# Side-chain substitutions in a minibinder against a Nitrospira single-stranded DNA-binding protein

The target is single-stranded DNA-binding protein from Nitrospira sp., or possibly one domain of it: MTKSNNFNHCLFEGFVTHLPEYYPEKGKLLCFSIAVNADHVSDKVDNPMYLDVKVSGISEAQAKALVQGHEVRVIGHLQSKTWKRGDEKSQRYIHLYVPDPMMLTLLAKPKRVTTEPLVDTPSAPELVSA

The starting design is a 79-residue minibinder: GYLSDEQVERIQDPSISLLVRINLARSYAVDAFRAGDYRALEQLEALLDRITRGKKMSSSTRSAKVAAESFLRQARRAR

Here is the predicted structure of the unmutated complex.
């Protein structure tokens, strides 16, 4: 009897915490982390929750569109890896794997802070609500 | 409102894998729910049913379908 797979399907939204890293040689892989904010959580858990994300098959142009502070929506499944460093204890590492770049959605852009004079430069943030 | 023509076309496009199309429907449902666009939510429910009826699905695709259906059900009840 073949074992059935368990459900493993997640949707997260969050803000990119660091500059994404792009590895075209690893199947066009974009790696980044998101900070997932919750409106109400127990004081016994961290808020935000940080989640590592890997997006496969993304073009360089699409990868470059993703910058630190960008709000994103990601859909995929969690993967766990156990690895050792020499003789050290094995460590468990969890990330969200996004198998198709259509499952990465760019939402709000990061707010730009301008230090230039107002006289001749319209450097307004590109946050659109409505 | 309603889903855009492009959104509807992508969900129904057989050149896009069924898993991705289900996930697109779920992603659009989040947007529709936040906008209070219950007509779009009804459209998504119908499209999701249409594209998955009678289809052989891997475990991961079935998981995506269940998650999308669960969200749409919760969105309807939160109304």
């Amino acid at each position: 009897m073949t074992k059935s797979n368990n459900f493993n399907h997640c949707l997260f939204e969050g803000f990119v915490t660091h500059l994404p890293e792009y590895y075209p040689e690893k199947g066009k892989l974009l790696c980044f982390s998101i900070a997932v904010n919750a409106d109400h959580v127990s004081d016994k858990v961290d808020n935000p929750m940080y989640l590592d994300v890997k997006v496969s098959g993304i073009s360089e142009a699409q990868a470059k569109a993703l910058v630190q502070g960008h709000e994103v929506r990601v859909i995929g499944h969690l993967q766990s890896k156990t690895w050792k460093r020499g003789d050290e204890k094995s460590q468990r590492y969890i990330h969200l794997y996004v198998p198709d770049p259509m499952m990465l959605t760019l939402l709000a852009k990061p707010k730009r802070v301008t230090t230039e004079p107002l006289v001749d430069t319209p450097s307004a943030p590109e946050l659109v609500s409505a | 409102g309603y889903l855009s023509d492009e959104q509807v076309e992508r969900i129904q496009d057989p050149s896009i894998s069924l898993l991705v199309r289900i996930n697109l429907a779920r992603s659009y449902a989040v947007d529709a729910f936040r906008a209070g666009d219950y007509r779009a939510l009804e459209q998504l429910e119908a499209l999701l049913d249409r594209i998955t009826r009678g289809k052989k699905m891997s475990s991961s695709t079935r998981s995506a379908k269940v998650a999308a259906e669960s969200f749409l059900r919760q969105a309807r009840r939160a109304r």

The site spans target strand residues L11, E13, R73 and I75, flanked by target F7 and H9 in a loop and by target D100, M102 and M103. Binder helix 2 supplies most of the contacts, while helix 4 lies against the loop. All structures and outcomes here are computed, and none has been confirmed by experiment.

Each variant is made from and compared with the current lead, the best design up to that point. Target residues are always labelled as such, and all others belong to the binder.

1. R10→K and D31→E both preserve charge. R10, in helix 1, only grazes target M102, while D31, in helix 2, forms a salt bridge with target R73. The variant is predicted to fall far short of the starting design and is dropped. It cannot be placed on the target with confidence, so no contacts explain the loss. The longer glutamate may suit the salt bridge poorly, but either substitution could be responsible.

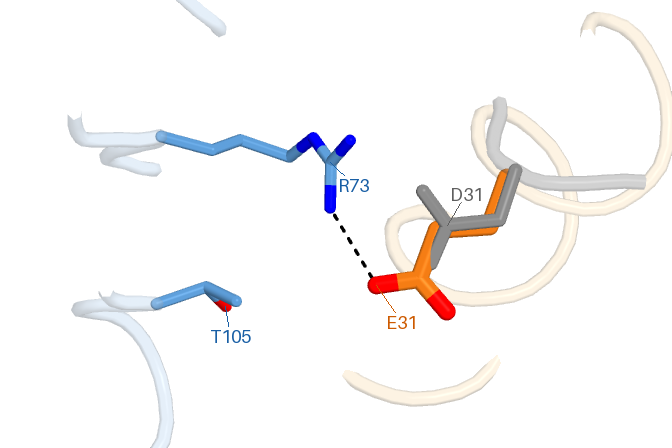
D31→E beside target R73 and T105, with the old side chain gray, the new one orange and target residues blue. Here and below, any dashes link polar atoms that lie close in one sampled model; some don't hold up in repeat predictions, and the text doesn't count them.

2. L19→E changes a helix 2 residue with no consistent target contact, and A67→F enlarges a helix 4 residue resting on target H9. Modelled in complex, the variant is seemingly a stronger binder and becomes the current lead. E19 still finds no steady partner, whereas F67 touches target H9, C10 and L11. R26 loses its hydrogen bond to target H9. The extra surface covered by the aromatic ring is a plausible source of the gain, though neither substitution is tested alone.

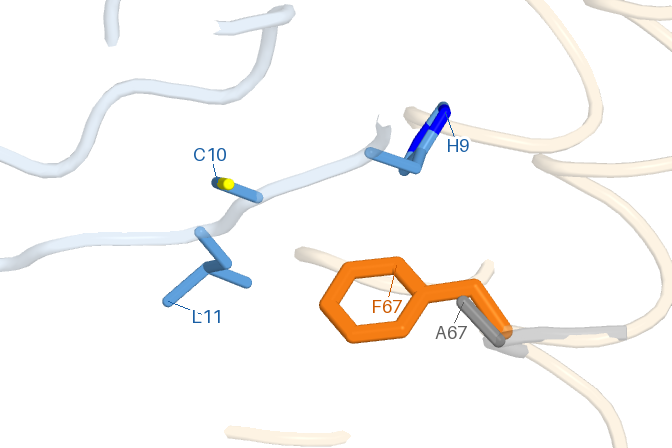
A67→F with target H9, C10 and L11.

3. D31→Q removes the charge paired with target R73, and S58→H alters a loop residue with no stable contact. Together they greatly hurt predicted binding, and the current lead stays. No reliable arrangement of the complex emerges. Losing the salt bridge is a reasonable suspect, but an effect of the histidine cannot be excluded.

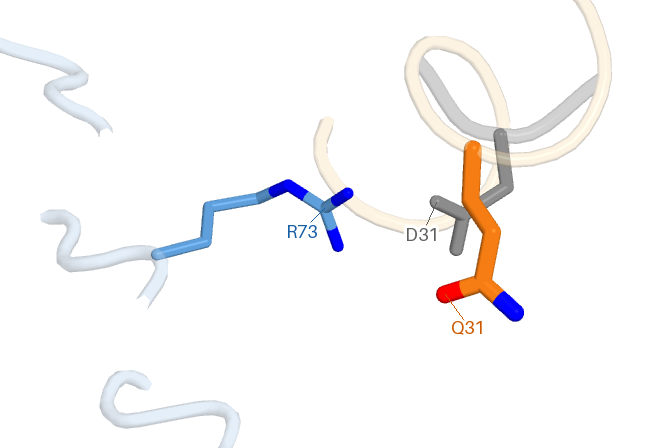
D31→Q beside target R73.

4. I16→R puts a long, charged side chain at a loop position that leans on target M102. Predicted binding is weaker, so I16 stays. The arginine still touches target M102, and R26 regains its hydrogen bond to target H9. However, V20 loses target M102, and F67 loses target C10 and L11. A compact nonpolar residue here may help seat the rest of the interface.

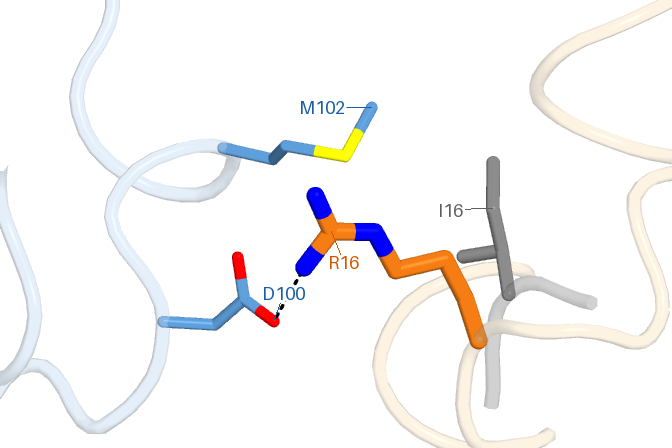
I16→R with target D100 and M102.

5. R34→G removes a helix 2 side chain that forms a salt bridge with target E13 while lying near the like charge of target R73. Modelling suggests a large loss of affinity, and R34 is retained. The binder's placement becomes uncertain. Any relief of repulsion is probably outweighed by the missing salt bridge, or by glycine's tendency to destabilize helices.

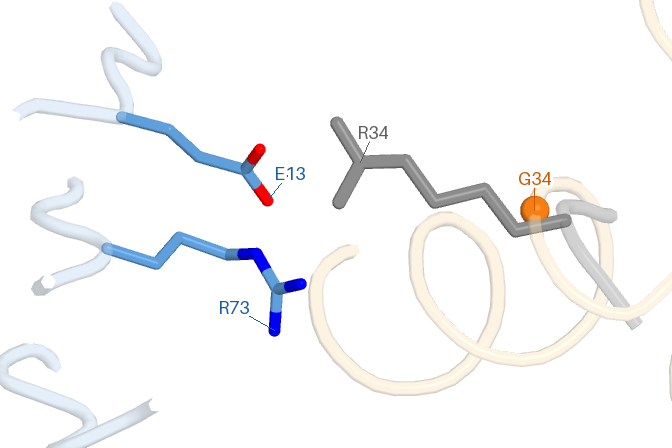
R34→G with target E13 and R73.

6. S27→Q lengthens a helix 2 residue that hydrogen-bonds to target R73 through both backbone and side chain. In the prediction, the variant underperforms the current lead by a wide margin and is set aside. There is no dependable model of its contacts, but glutamine may be too long for a spot where serine fits closely.

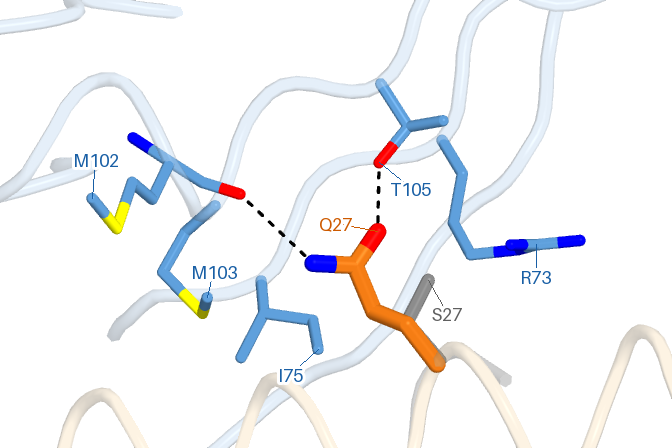
S27→Q among target R73, I75, M102, M103 and T105.

7. S27→D and R34→Y replace, respectively, the serine bonded to target R73 and the arginine paired with target E13. The modelled variant appears to be a much weaker binder and is discarded. It adopts no trustworthy position on the target. Tyrosine cannot keep the salt bridge, and aspartate may not reproduce serine's geometry, but their effects cannot be separated.

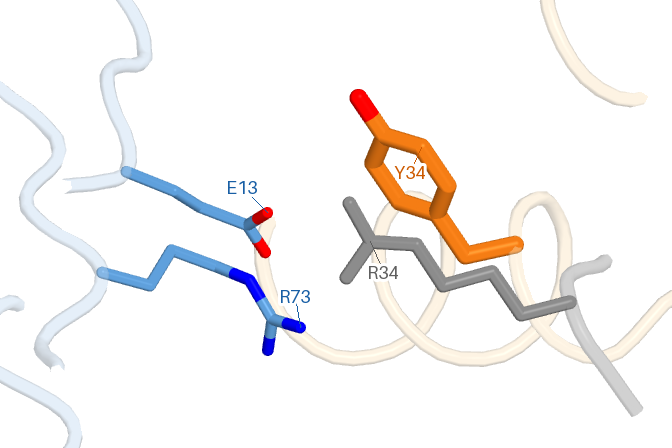
R34→Y near target E13 and R73, with the variant laid onto the earlier design's pose.

8. R10→I and S59→E change two peripheral residues: R10 brushes target M102, and S59, in helix 4, lightly touches target N5, N6 and F7. The pair is expected to hurt binding severely, and neither is kept. I10 still brushes target M102, E59 grazes only target N5, and F67 loses target C10 and L11. Helix 4 may sit less well, although these modest changes do not clearly explain so large a loss.

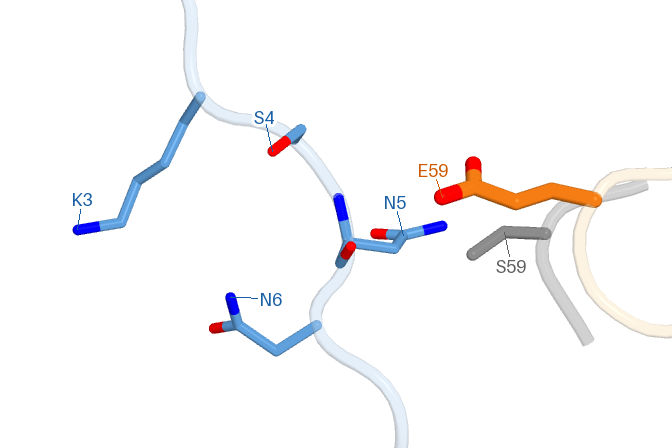
S59→E beside target K3, S4, N5 and N6.

9. R26→L replaces a helix 2 arginine that, in the current lead, rests against target L11. Computed binding is stronger, and this variant becomes the current lead. L26 keeps target L11 and adds target I75, while F67 gives up target C10. Leucine probably suits these two aliphatic neighbours because it covers them without bringing a charge onto a nonpolar surface.

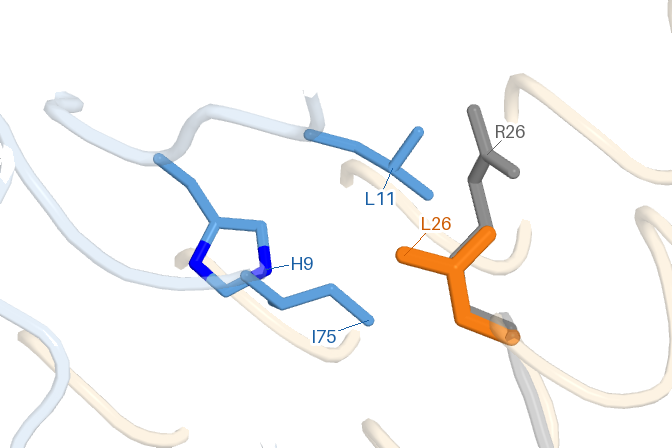
R26→L with target H9, L11 and I75.

10. L24→F enlarges a helix 2 residue in contact with target M103. Modelling suggests that the binder loses much of its affinity, so L24 stays. The ring touches both target M102 and M103, but I16 loses its contact with target M102. Phenylalanine may be displacing a useful neighbour, so a new contact need not be a net gain.

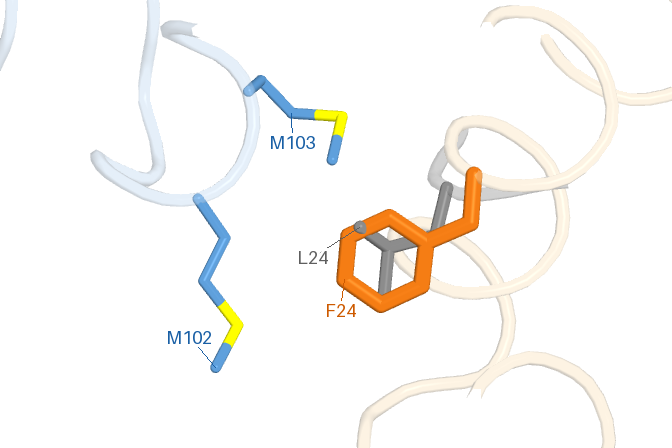
L24→F with target M102 and M103.

11. S63→D introduces a carboxylate where helix 4 meets target F7. The variant is predicted to outperform the current lead and takes its place. D63 keeps that contact and adds a hydrogen bond to the backbone of target N8, and F67 now reaches target F7 too. Aspartate readily accepts hydrogen bonds from backbone amides, which probably helps secure this helix against the loop.

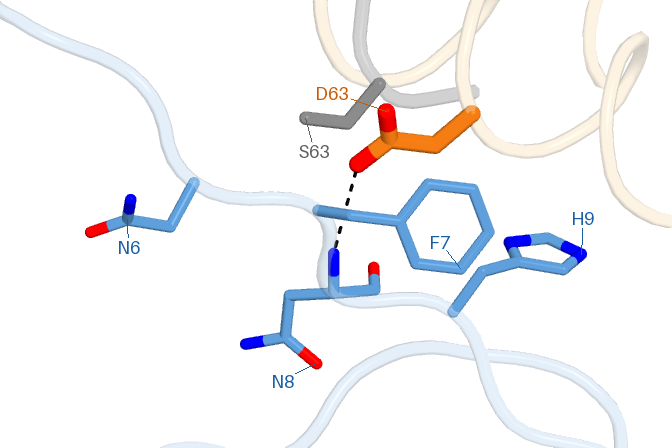
S63→D beside target N6, F7, N8 and H9.

12. V20→Y places a large aromatic residue where helix 2 sits against target D100 and M102. In the modelled complex it looks like a far weaker binder, and V20 remains. Tyrosine touches the same target residues, so the contacts do not explain the result. The position may simply have too little room for a ring.

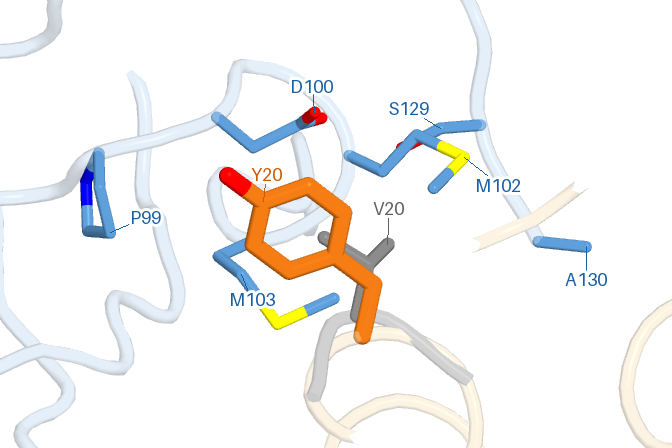
V20→Y with target P99, D100, M102 and M103.

13. S27→E swaps the serine hydrogen-bonded to target R73 for a longer, acidic residue. This sharply hurts predicted binding and is not carried forward. E27 forms a salt bridge with target R73, lies against target R73 and I75, and hydrogen-bonds to target T105. Yet the serine's hydrogen bonds are gone, L26 loses target I75, and F67 loses target L11. Every larger residue tried here accompanies a loss, suggesting that close fit matters more than complementary charge.

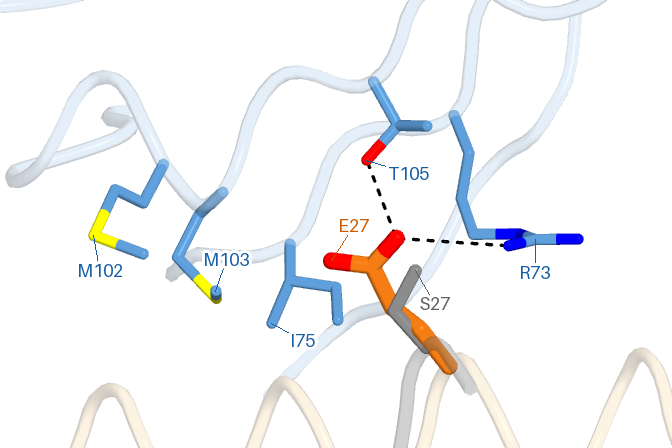
S27→E among target R73, I75, M102, M103 and T105.

14. D31→N and R34→K alter the salt-bridge partners of target R73 and E13, respectively. Binding is computed to be weaker, and the current lead is unchanged. K34 still pairs with target E13 and remains near target R73, while N31 offers target R73 a hydrogen bond in place of the salt bridge. The lost charge pairing is the likelier cause, though lysine may contribute.

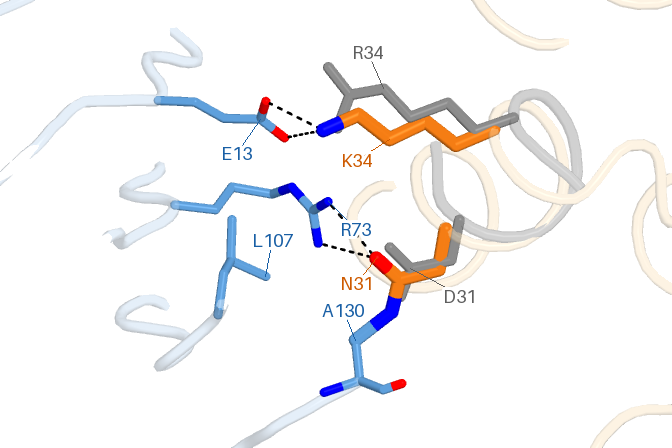
D31→N and R34→K with target E13, R73, L107 and A130.

15. A64→F adds a ring at a helix 4 position that only just reaches target H9. Modelling points to a large drop in affinity, so A64 is kept. F64 contacts target F7 and H9, but the binder shifts: L26 leaves target I75, V66 leaves target F7, and D63 loses its bond to the backbone of target N8. The ring seems to act as a wedge.

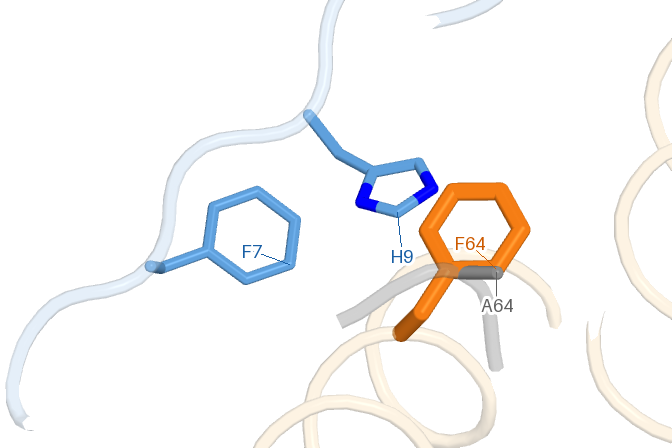
A64→F with target F7 and H9.

16. V20→W enlarges the valine against target D100 and M102, and D63→Q replaces the aspartate that touches target F7 and bonds to the backbone of target N8. The variant is predicted to perform far below the current lead and is dropped. W20 retains only target D100, while Q63 keeps the aspartate's contacts and adds a hydrogen bond to the backbone of target N6. Given variant 12, bulk at position 20 is the likelier problem, and glutamine's own effect remains unknown.

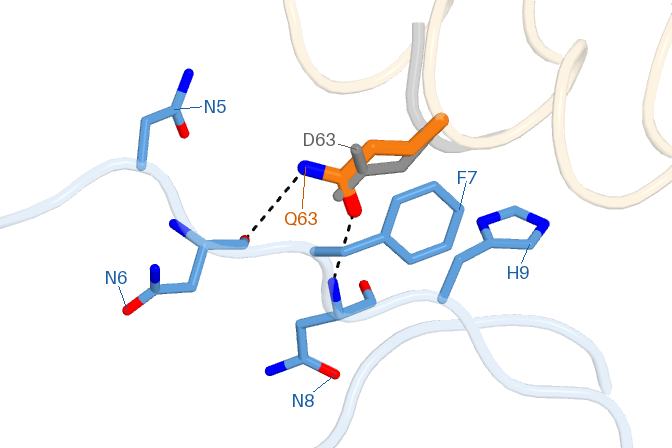
D63→Q beside target N5, N6, F7, N8 and H9.

17. N23→Q adds one methylene to a helix 2 residue that hydrogen-bonds to target H9 and lies against target I75 and M103. As modelled, the variant is seemingly a much weaker binder, and N23 stays. Q23 keeps the packing but loses the hydrogen bond. D63 also loses its bond to target N8, although F67 regains target C10. The amide apparently needs asparagine's shorter reach.

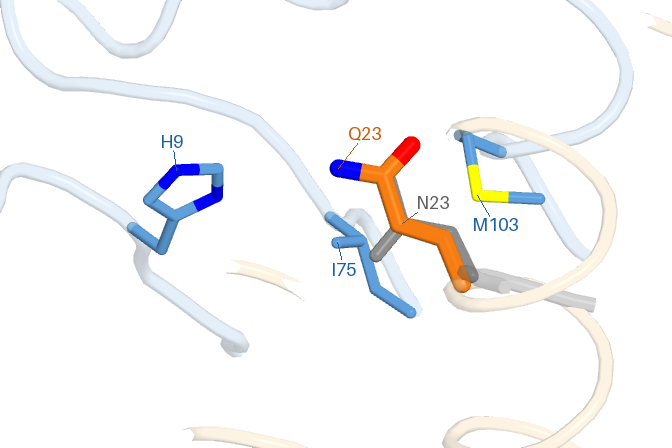
N23→Q with target H9, I75 and M103.

The best design overall is variant 11, which carries L19→E, R26→L, S63→D and A67→F. Its interface is modelled with confidence, and it is predicted to bind far better than the starting design.

Its sequence is: GYLSDEQVERIQDPSISLEVRINLALSYAVDAFRAGDYRALEQLEALLDRITRGKKMSSSTRDAKVFAESFLRQARRAR

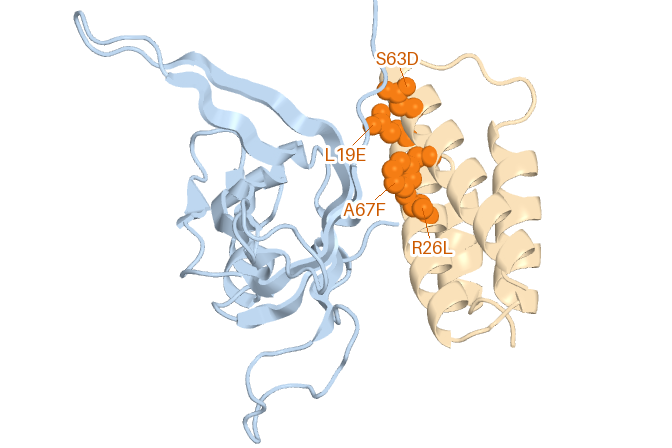
The whole final complex, with the target pale blue, the binder pale orange and side chains that differ from the start as orange spheres.

Along helix 2, the predictions favor closely fitted polar residues: N23 for target H9, a small S27 and an acidic D31 for target R73, and a basic R34 for target E13. Around them they favor moderately sized aliphatic side chains, with I16, V20 and L24 near target M102 and M103, and L26 on target L11 and I75. On helix 4, they favor a hydrogen-bond acceptor such as D63 for the backbone of target N8, a small residue at 64, and probably an aromatic ring at 67, which is only tested alongside E19. V30 and V66 also contact the target but are never varied.

The predictions argue against aromatic bulk at 20, 24 and 64, longer side chains at 23 and 27, arginine at 16, and giving up either salt bridge. On this surface, a new contact tends to help only when the binder's main existing contacts stay in place.